Interviewer: The target is a flavodoxin-like domain-containing protein from Loigolactobacillus bifermentans: MYGGTCQFLNQGNTLLVARQIAVALQRPLVALQPVRAYETAYKTVLQRTQQELQQQQLPALKPLPQSLGQVTQLYLGFPVWWGHLPRPVVTFLKQQYALQVTLTPFCTHEGSHFGSTISELKQLVPAAELQPGLAIRGTNAWCAQRAIQHWLKK

The starting binder is a nanobody, numbered sequentially along its chain: QVQLVESGGGLVQAGGSLRLSCAVSGRTVSTLTVGWFRQAPGKEREFVATILGNGGSTLYADSVKGRFTISRDTAKNMVFLQMNSLKIEDTALYYCAVEDPSKLVRLGHPAAYGYWGQGTQVTVSS

Predicted structure:
Amino acid sequence: MYGGTCQFLNQGNTLLVARQIAVALQRPLVALQPVRAYETAYKTVLQRTQQELQQQQLPALKPLPQSLGQVTQLYLGFPVWWGHLPRPVVTFLKQQYALQVTLTPFCTHEGSHFGSTISELKQLVPAAELQPGLAIRGTNAWCAQRAIQHWLKK
Amino acid sequence: QVQLVESGGGLVQAGGSLRLSCAVSGRTVSTLTVGWFRQAPGKEREFVATILGNGGSTLYADSVKGRFTISRDTAKNMVFLQMNSLKIEDTALYYCAVEDPSKLVRLGHPAAYGYWGQGTQVTVSS
């Protein structure tokens, strides 16, 4: 497998961006699925994600395809929560024994752009070749196609 | 506060098996990420295996995949390393360790861990 897109599952805006990227690259989309699924109610998710960050939890993930270990290019998508990587994304990255890929981040946010997430990625996967990322405000995810295509031409 | 005590080391012939135990006190092992590392004389600590809290996902170094199995017994508050098909190069002092979740470091690196046991010696003879 040449490359893949990995994004945090069922984040509506992040999923919209991830699908557009996967279509443009003609690559599979793989979801990071926490064992305990996040609720759909915004307020409940907000409280849970804040607690996960404050307590530095590592939420468990459902099994990932073994083919993910063979990729050379990884597009990693996530919402920015509290200015940080979602804790399930931290779980994913801490589990990678040897992630030697070109890593291209993309995120959805409500004003923070990437926040601290780029420095966190550099700490977690120092052997990865980190590429310029794309930050899209969540409310613009439905119409992000032009921005995505411009970013991918680089 | 977490304390770790390894046991089960000893002398074993190549091709044999040994089971290491890590007794955890101070916290419930079911929520902890626990790893095994080893250190041969003159070498750096080397990752062997880790088992994540909540869900029990496992990670192994390439050199031990298929031969070693990490597991947890929540009733005994213990983590185990079953070592089969032992080789002379498996000779080392084996440590268990508990991950520090405040560290943004991969689980295969010793810097990801905040509490360490004293180690148990494994010697594999031909």

How does it sit?

Designer: Mostly on its CDR3 loop. Binder Glu99 forms a salt bridge with target Lys94, Leu104 rests on target Glu120, Gln123 and Leu124, and Arg106 hydrogen-bonds to the backbone of target Gln96 and Tyr97. Leu52 in CDR2 meets target Gln95, and framework Phe47 meets target Tyr97. All structures and outcomes here are computed predictions, untested by experiment. Each trial alters the template, meaning the best design so far.

Interviewer: What about arginine in place of Gly53 and serine in place of Asn54?

Designer: In CDR2, Gly53 has no steady contact and Asn54 grazes target Ala60. The pair is predicted to bind better and becomes the template. Arg53 hydrogen-bonds to the backbone of target Leu58, while Ser54 still grazes Ala60. Arginine's reach may help, though neither substitution is tested alone.

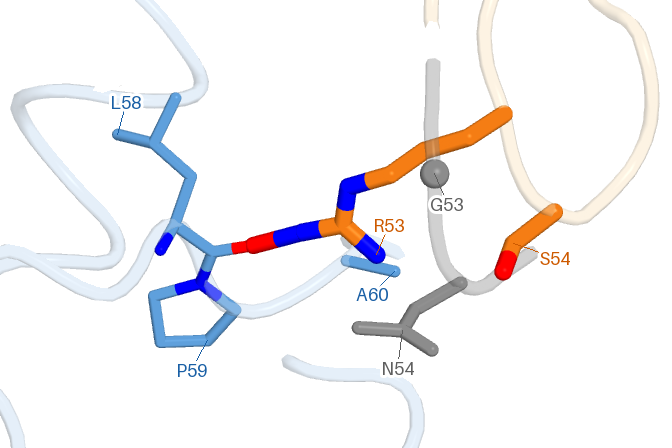
Arg53 and Ser54 near target Leu58 and Ala60, with old side chains gray, new ones orange and target residues blue. Throughout, dashed lines are the polar contacts of just the one model drawn; only those that persist from model to model count as bonds in the text.

Interviewer: And tryptophan in place of both Glu99 and Leu107?

Designer: Both CDR3 residues hold target Lys94, Glu99 by its salt bridge and Leu107 by packing and a backbone hydrogen bond. Predicted binding is far worse, and no reliable pose emerges. Losing the charge pair or crowding the lysine could each be responsible.

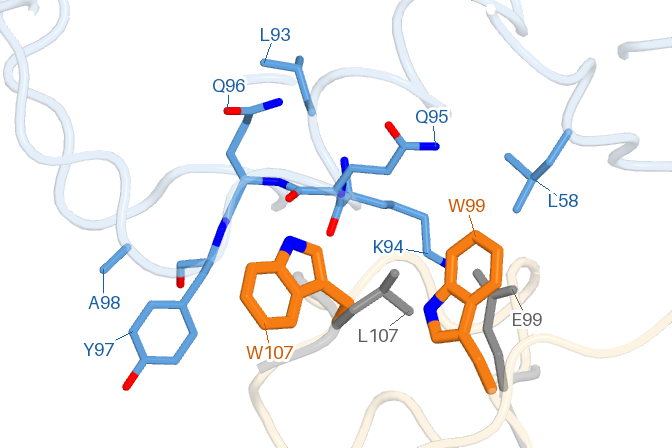
Trp99 and Trp107 laid onto the earlier pose around target Lys94.

Interviewer: Asparagine in place of Pro101, with proline in place of Ser102?

Designer: Pro101 lies against target Leu58, and Ser102 brushes target Gln56. This variant is predicted to bind far worse, with no clear placement. Moving the proline may distort CDR3.

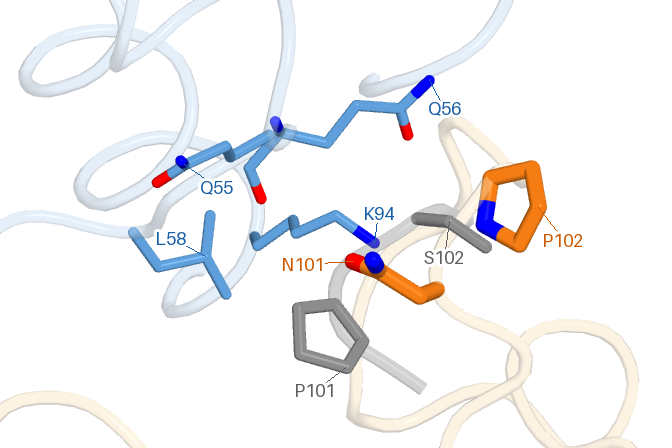
Asn101 and Pro102 with target Gln56 and Leu58.

Interviewer: Isoleucine in place of Pro101, and proline in place of Gly108?

Designer: Pro101 rests on target Leu58, while Gly108 skims target Tyr97. The prediction is better binding, so both carry forward. The pose shifts: Pro108 packs against Tyr97, and Ile101 only brushes target Gln56. Binder Leu52 gains Leu58, and Arg53 moves its hydrogen bond to the Gln56 backbone, though it nears the like-charged target Arg87. Binder Asp100 and Lys103 lose hydrogen bonds to target Lys94. Proline may stiffen the loop while giving the tyrosine ring a nonpolar partner.

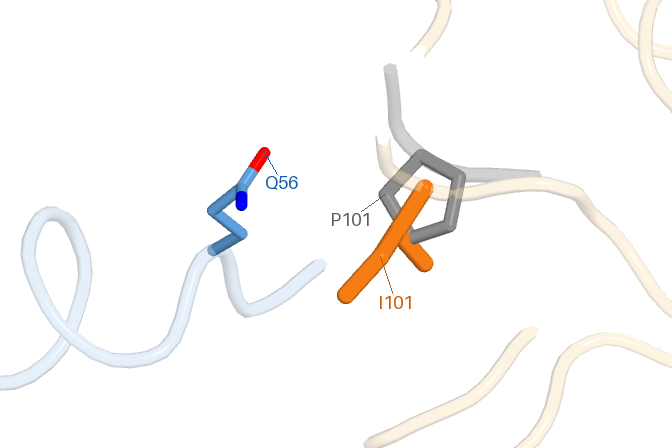
Ile101 beside target Gln56, with the old binder laid onto the new pose.

Interviewer: Phenylalanine in place of Leu52, plus tryptophan in place of Leu107?

Designer: Leu52 contacts target Leu58 and Gln95, and Leu107 holds target Lys94. Binding is predicted to be far worse, without a dependable pose. Either ring could be too bulky. Both trials containing Trp107 fare badly, but neither isolates it.

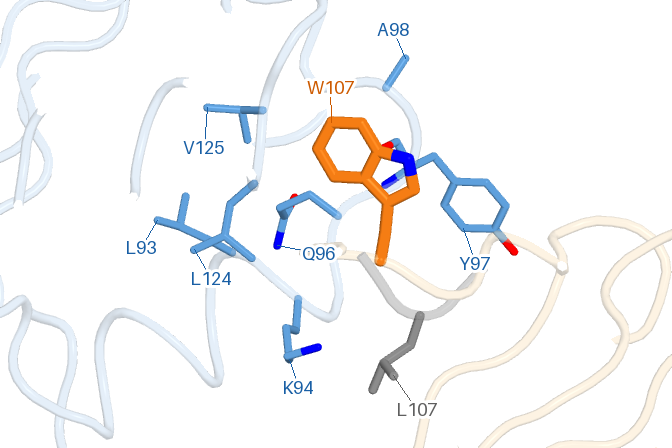
Trp107 laid onto the earlier pose near target Lys94 and Tyr97.

Interviewer: Aspartate in place of Ser57, and leucine in place of Lys103?

Designer: Binder Ser57 lightly touches target Ala60, Leu61, Thr91 and Gln95, and Lys103 grazes target Lys94. The pair is predicted to bind far worse and finds no convincing pose. Burying aspartate's charge might be costly, but such faint contacts settle little.

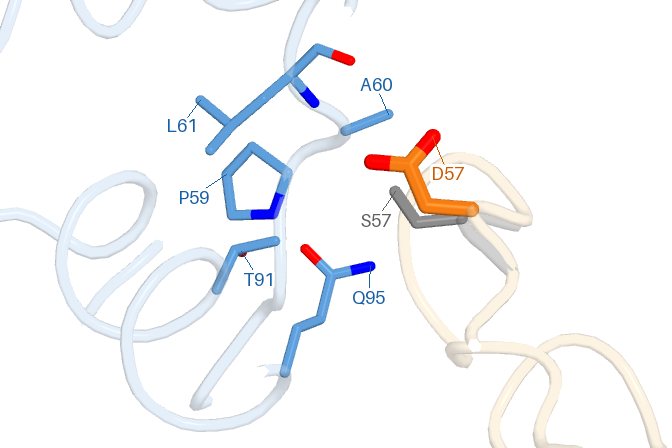
Asp57 laid onto the earlier pose near target Ala60, Leu61, Thr91 and Gln95.

Interviewer: Arginine in place of Ser54, with isoleucine in place of Leu104?

Designer: Ser54 now nestles against target Gln57 and Leu58, hydrogen-bonding to the latter's backbone. Leu104 covers target Glu120, Gln123 and Leu124. Predicted binding is worse. Arg54 makes no lasting contact and Ile104 loses Glu120, although binder Pro108 gains target Gln96. Either loss could explain it.

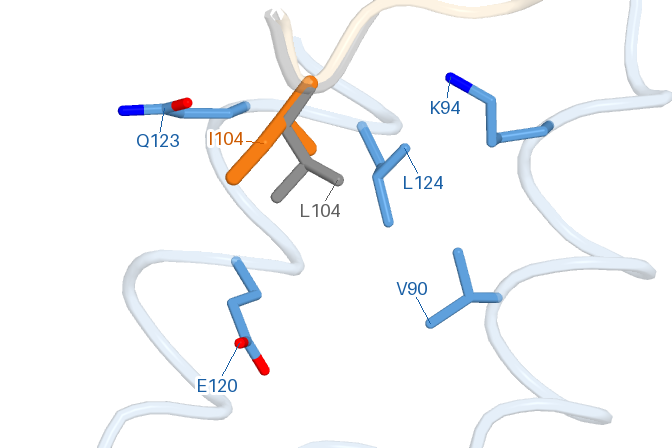
Ile104 with target Glu120, Gln123 and Leu124.

Interviewer: What about asparagine in place of Leu104, alone?

Designer: That replaces the leucine lying on the same three helix residues. It is predicted to bind far worse, with no trustworthy pose. The patch probably needs a nonpolar partner for target Leu124 and the carbon stems of its neighbours.

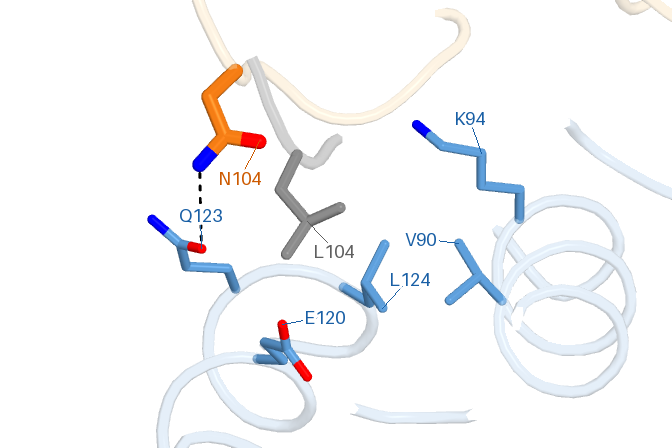
Asn104 with target Glu120, Gln123 and Leu124.

Interviewer: Leucine in place of Ser54?

Designer: The serine packs on target Gln57 and Leu58 and bonds to the Leu58 backbone. Leucine is predicted to bind far worse, leaving the pose unresolved. It is larger and lacks the hydroxyl, so this spot likely suits a small hydrogen-bond donor.

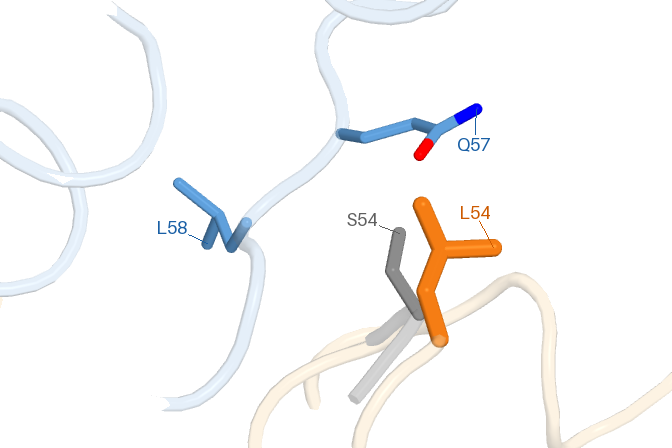
Leu54 laid onto the earlier pose beside target Gln57 and Leu58.

Interviewer: Leucine in place of Val105?

Designer: Val105 in CDR3 makes a backbone hydrogen bond to target Lys94. This substitution is predicted to bind better and joins the template. Leu105 keeps the same bond, so the contacts don't explain the gain.

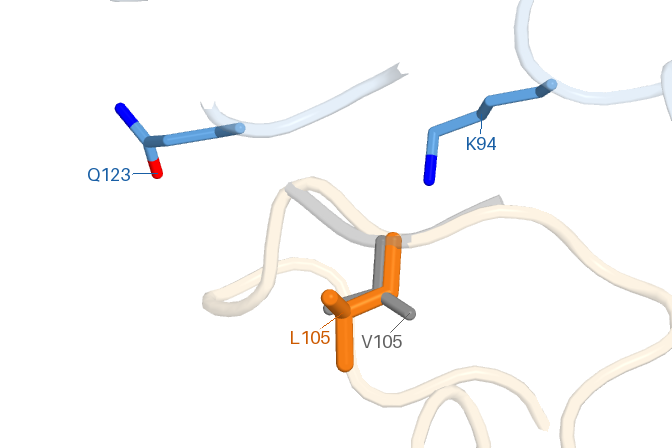
Leu105 near target Lys94 and Gln123.

Interviewer: Proline in place of Ile101, restoring the original residue?

Designer: Ile101 only skims target Gln56. The reversal is predicted to bind far worse, although proline skims Gln56 too. Isoleucine therefore matters in this template, perhaps through loop shape, since proline restricts the backbone.

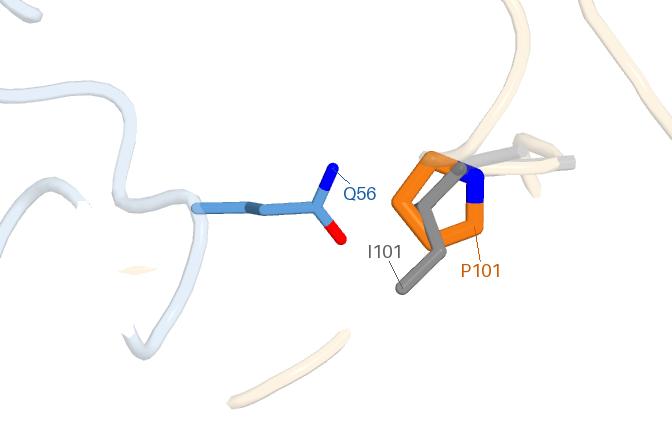
Pro101 beside target Gln56.

Interviewer: Valine in place of Leu52, and asparagine in place of Gly55?

Designer: Leu52 sits against target Leu58 and Gln95, while Gly55 brushes target Leu58 and Ala60. The prediction is far worse binding and no settled pose. Valine may fall short of its partners, or asparagine may disturb the CDR2 turn.

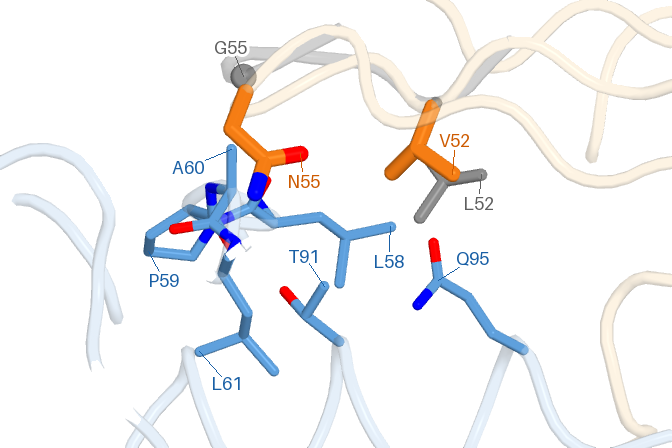
Val52 and Asn55 laid onto the earlier pose near target Leu58, Ala60 and Gln95.

Interviewer: Serine in place of Arg106?

Designer: Arg106 packs against target Lys94, Gln96 and Leu124, and hydrogen-bonds to the backbones of Gln96, Tyr97 and Leu124. Serine is predicted to bind far worse. It keeps the Lys94 packing and Gln96 bond, and binder Lys103 regains its bond to Lys94, but the links to Tyr97 and Leu124 vanish. Arginine's length and multiple donors probably let it bridge two target segments.

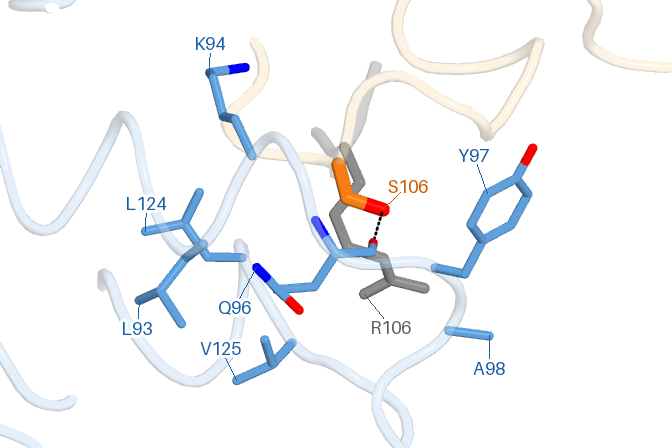
Ser106 with target Lys94, Gln96, Tyr97 and Leu124.

Interviewer: Aspartate in place of Ser102, with threonine in place of Arg106?

Designer: Ser102 has no steady contact, whereas Arg106 makes that bridge. Predicted binding is worse. Asp102 stays unengaged, and Thr106 keeps only what serine kept, again suggesting insufficient reach. The contacts don't explain why this drop is smaller.

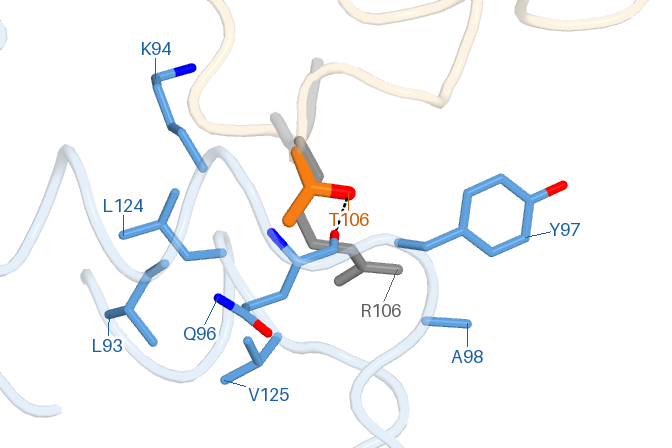
Thr106 with target Lys94, Gln96, Tyr97 and Leu124.

Interviewer: Threonine in place of Ser57, and proline in place of Ile101?

Designer: Ser57 grazes target Ala60, Leu61 and Gln95, and Ile101 grazes target Gln56. Together they are predicted to bind far worse. Those light contacts persist, but binder Ser54 loses its packing on target Gln57. Pro101 alone causes a large drop, so threonine need not be to blame.

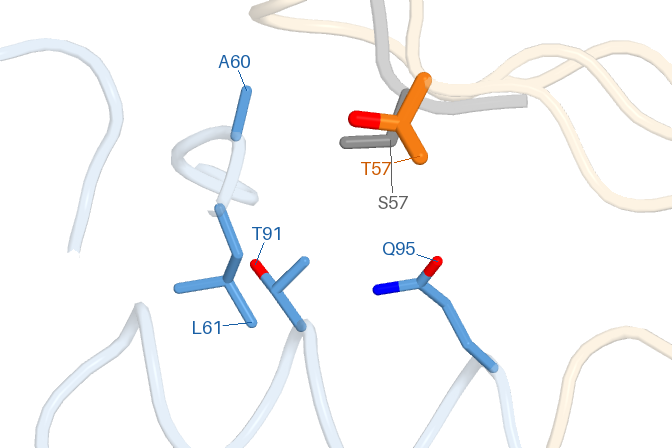
Thr57 near target Ala60, Leu61 and Gln95.

Interviewer: Asparagine in place of Ser54, and methionine in place of Gly55?

Designer: Ser54 holds target Gln57 and Leu58, and Gly55 brushes target Leu58 and Ala60. This pair is predicted to bind worse. Met55 packs against Ala60, but Asn54 loses the hydrogen bond and makes only faint contact. The new packing may not repay that loss.

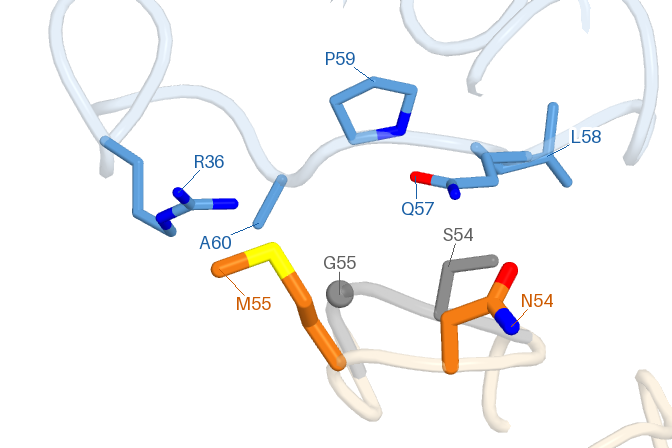
Asn54 and Met55 with target Gln57, Leu58 and Ala60.

Interviewer: Which design comes out best?

Designer: The template carrying Arg53, Ser54, Ile101, Leu105 and Pro108. It is predicted to bind far better than the start, with moderate confidence in the interface.

Its sequence is: QVQLVESGGGLVQAGGSLRLSCAVSGRTVSTLTVGWFRQAPGKEREFVATILRSGGSTLYADSVKGRFTISRDTAKNMVFLQMNSLKIEDTALYYCAVEDISKLLRLPHPAAYGYWGQGTQVTVSS

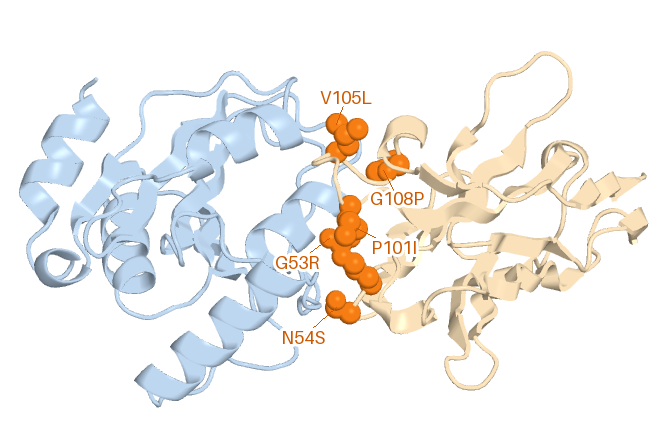
The whole final complex, target pale blue and binder pale orange, with side chains that differ from the start as orange spheres.

Interviewer: So what does this target want from a binder?

Designer: The predictions favor a CDR3 gathered around target Lys94, with acidic Glu99 for its charge and backbone hydrogen bonds from Leu105 and Leu107. They favor nonpolar Leu104 on the helix bearing target Leu124, and long, donor-rich Arg106 linking that residue to the loop at target Gln96 and Tyr97. Binder Phe47 and Pro108 pack on that tyrosine, and Ile101 is preferred to proline despite its scant contact. In CDR2, they favor Leu52 against target Leu58 and Gln95, and small, polar Ser54 at the Leu58 backbone, with Arg53 alongside.

Avoid asparagine at binder position 104, short side chains at 106, bulk at 54, and proline at 101 in this template. Large rings at 52, 99 and 107 also look unfavorable, though that evidence comes only from paired substitutions.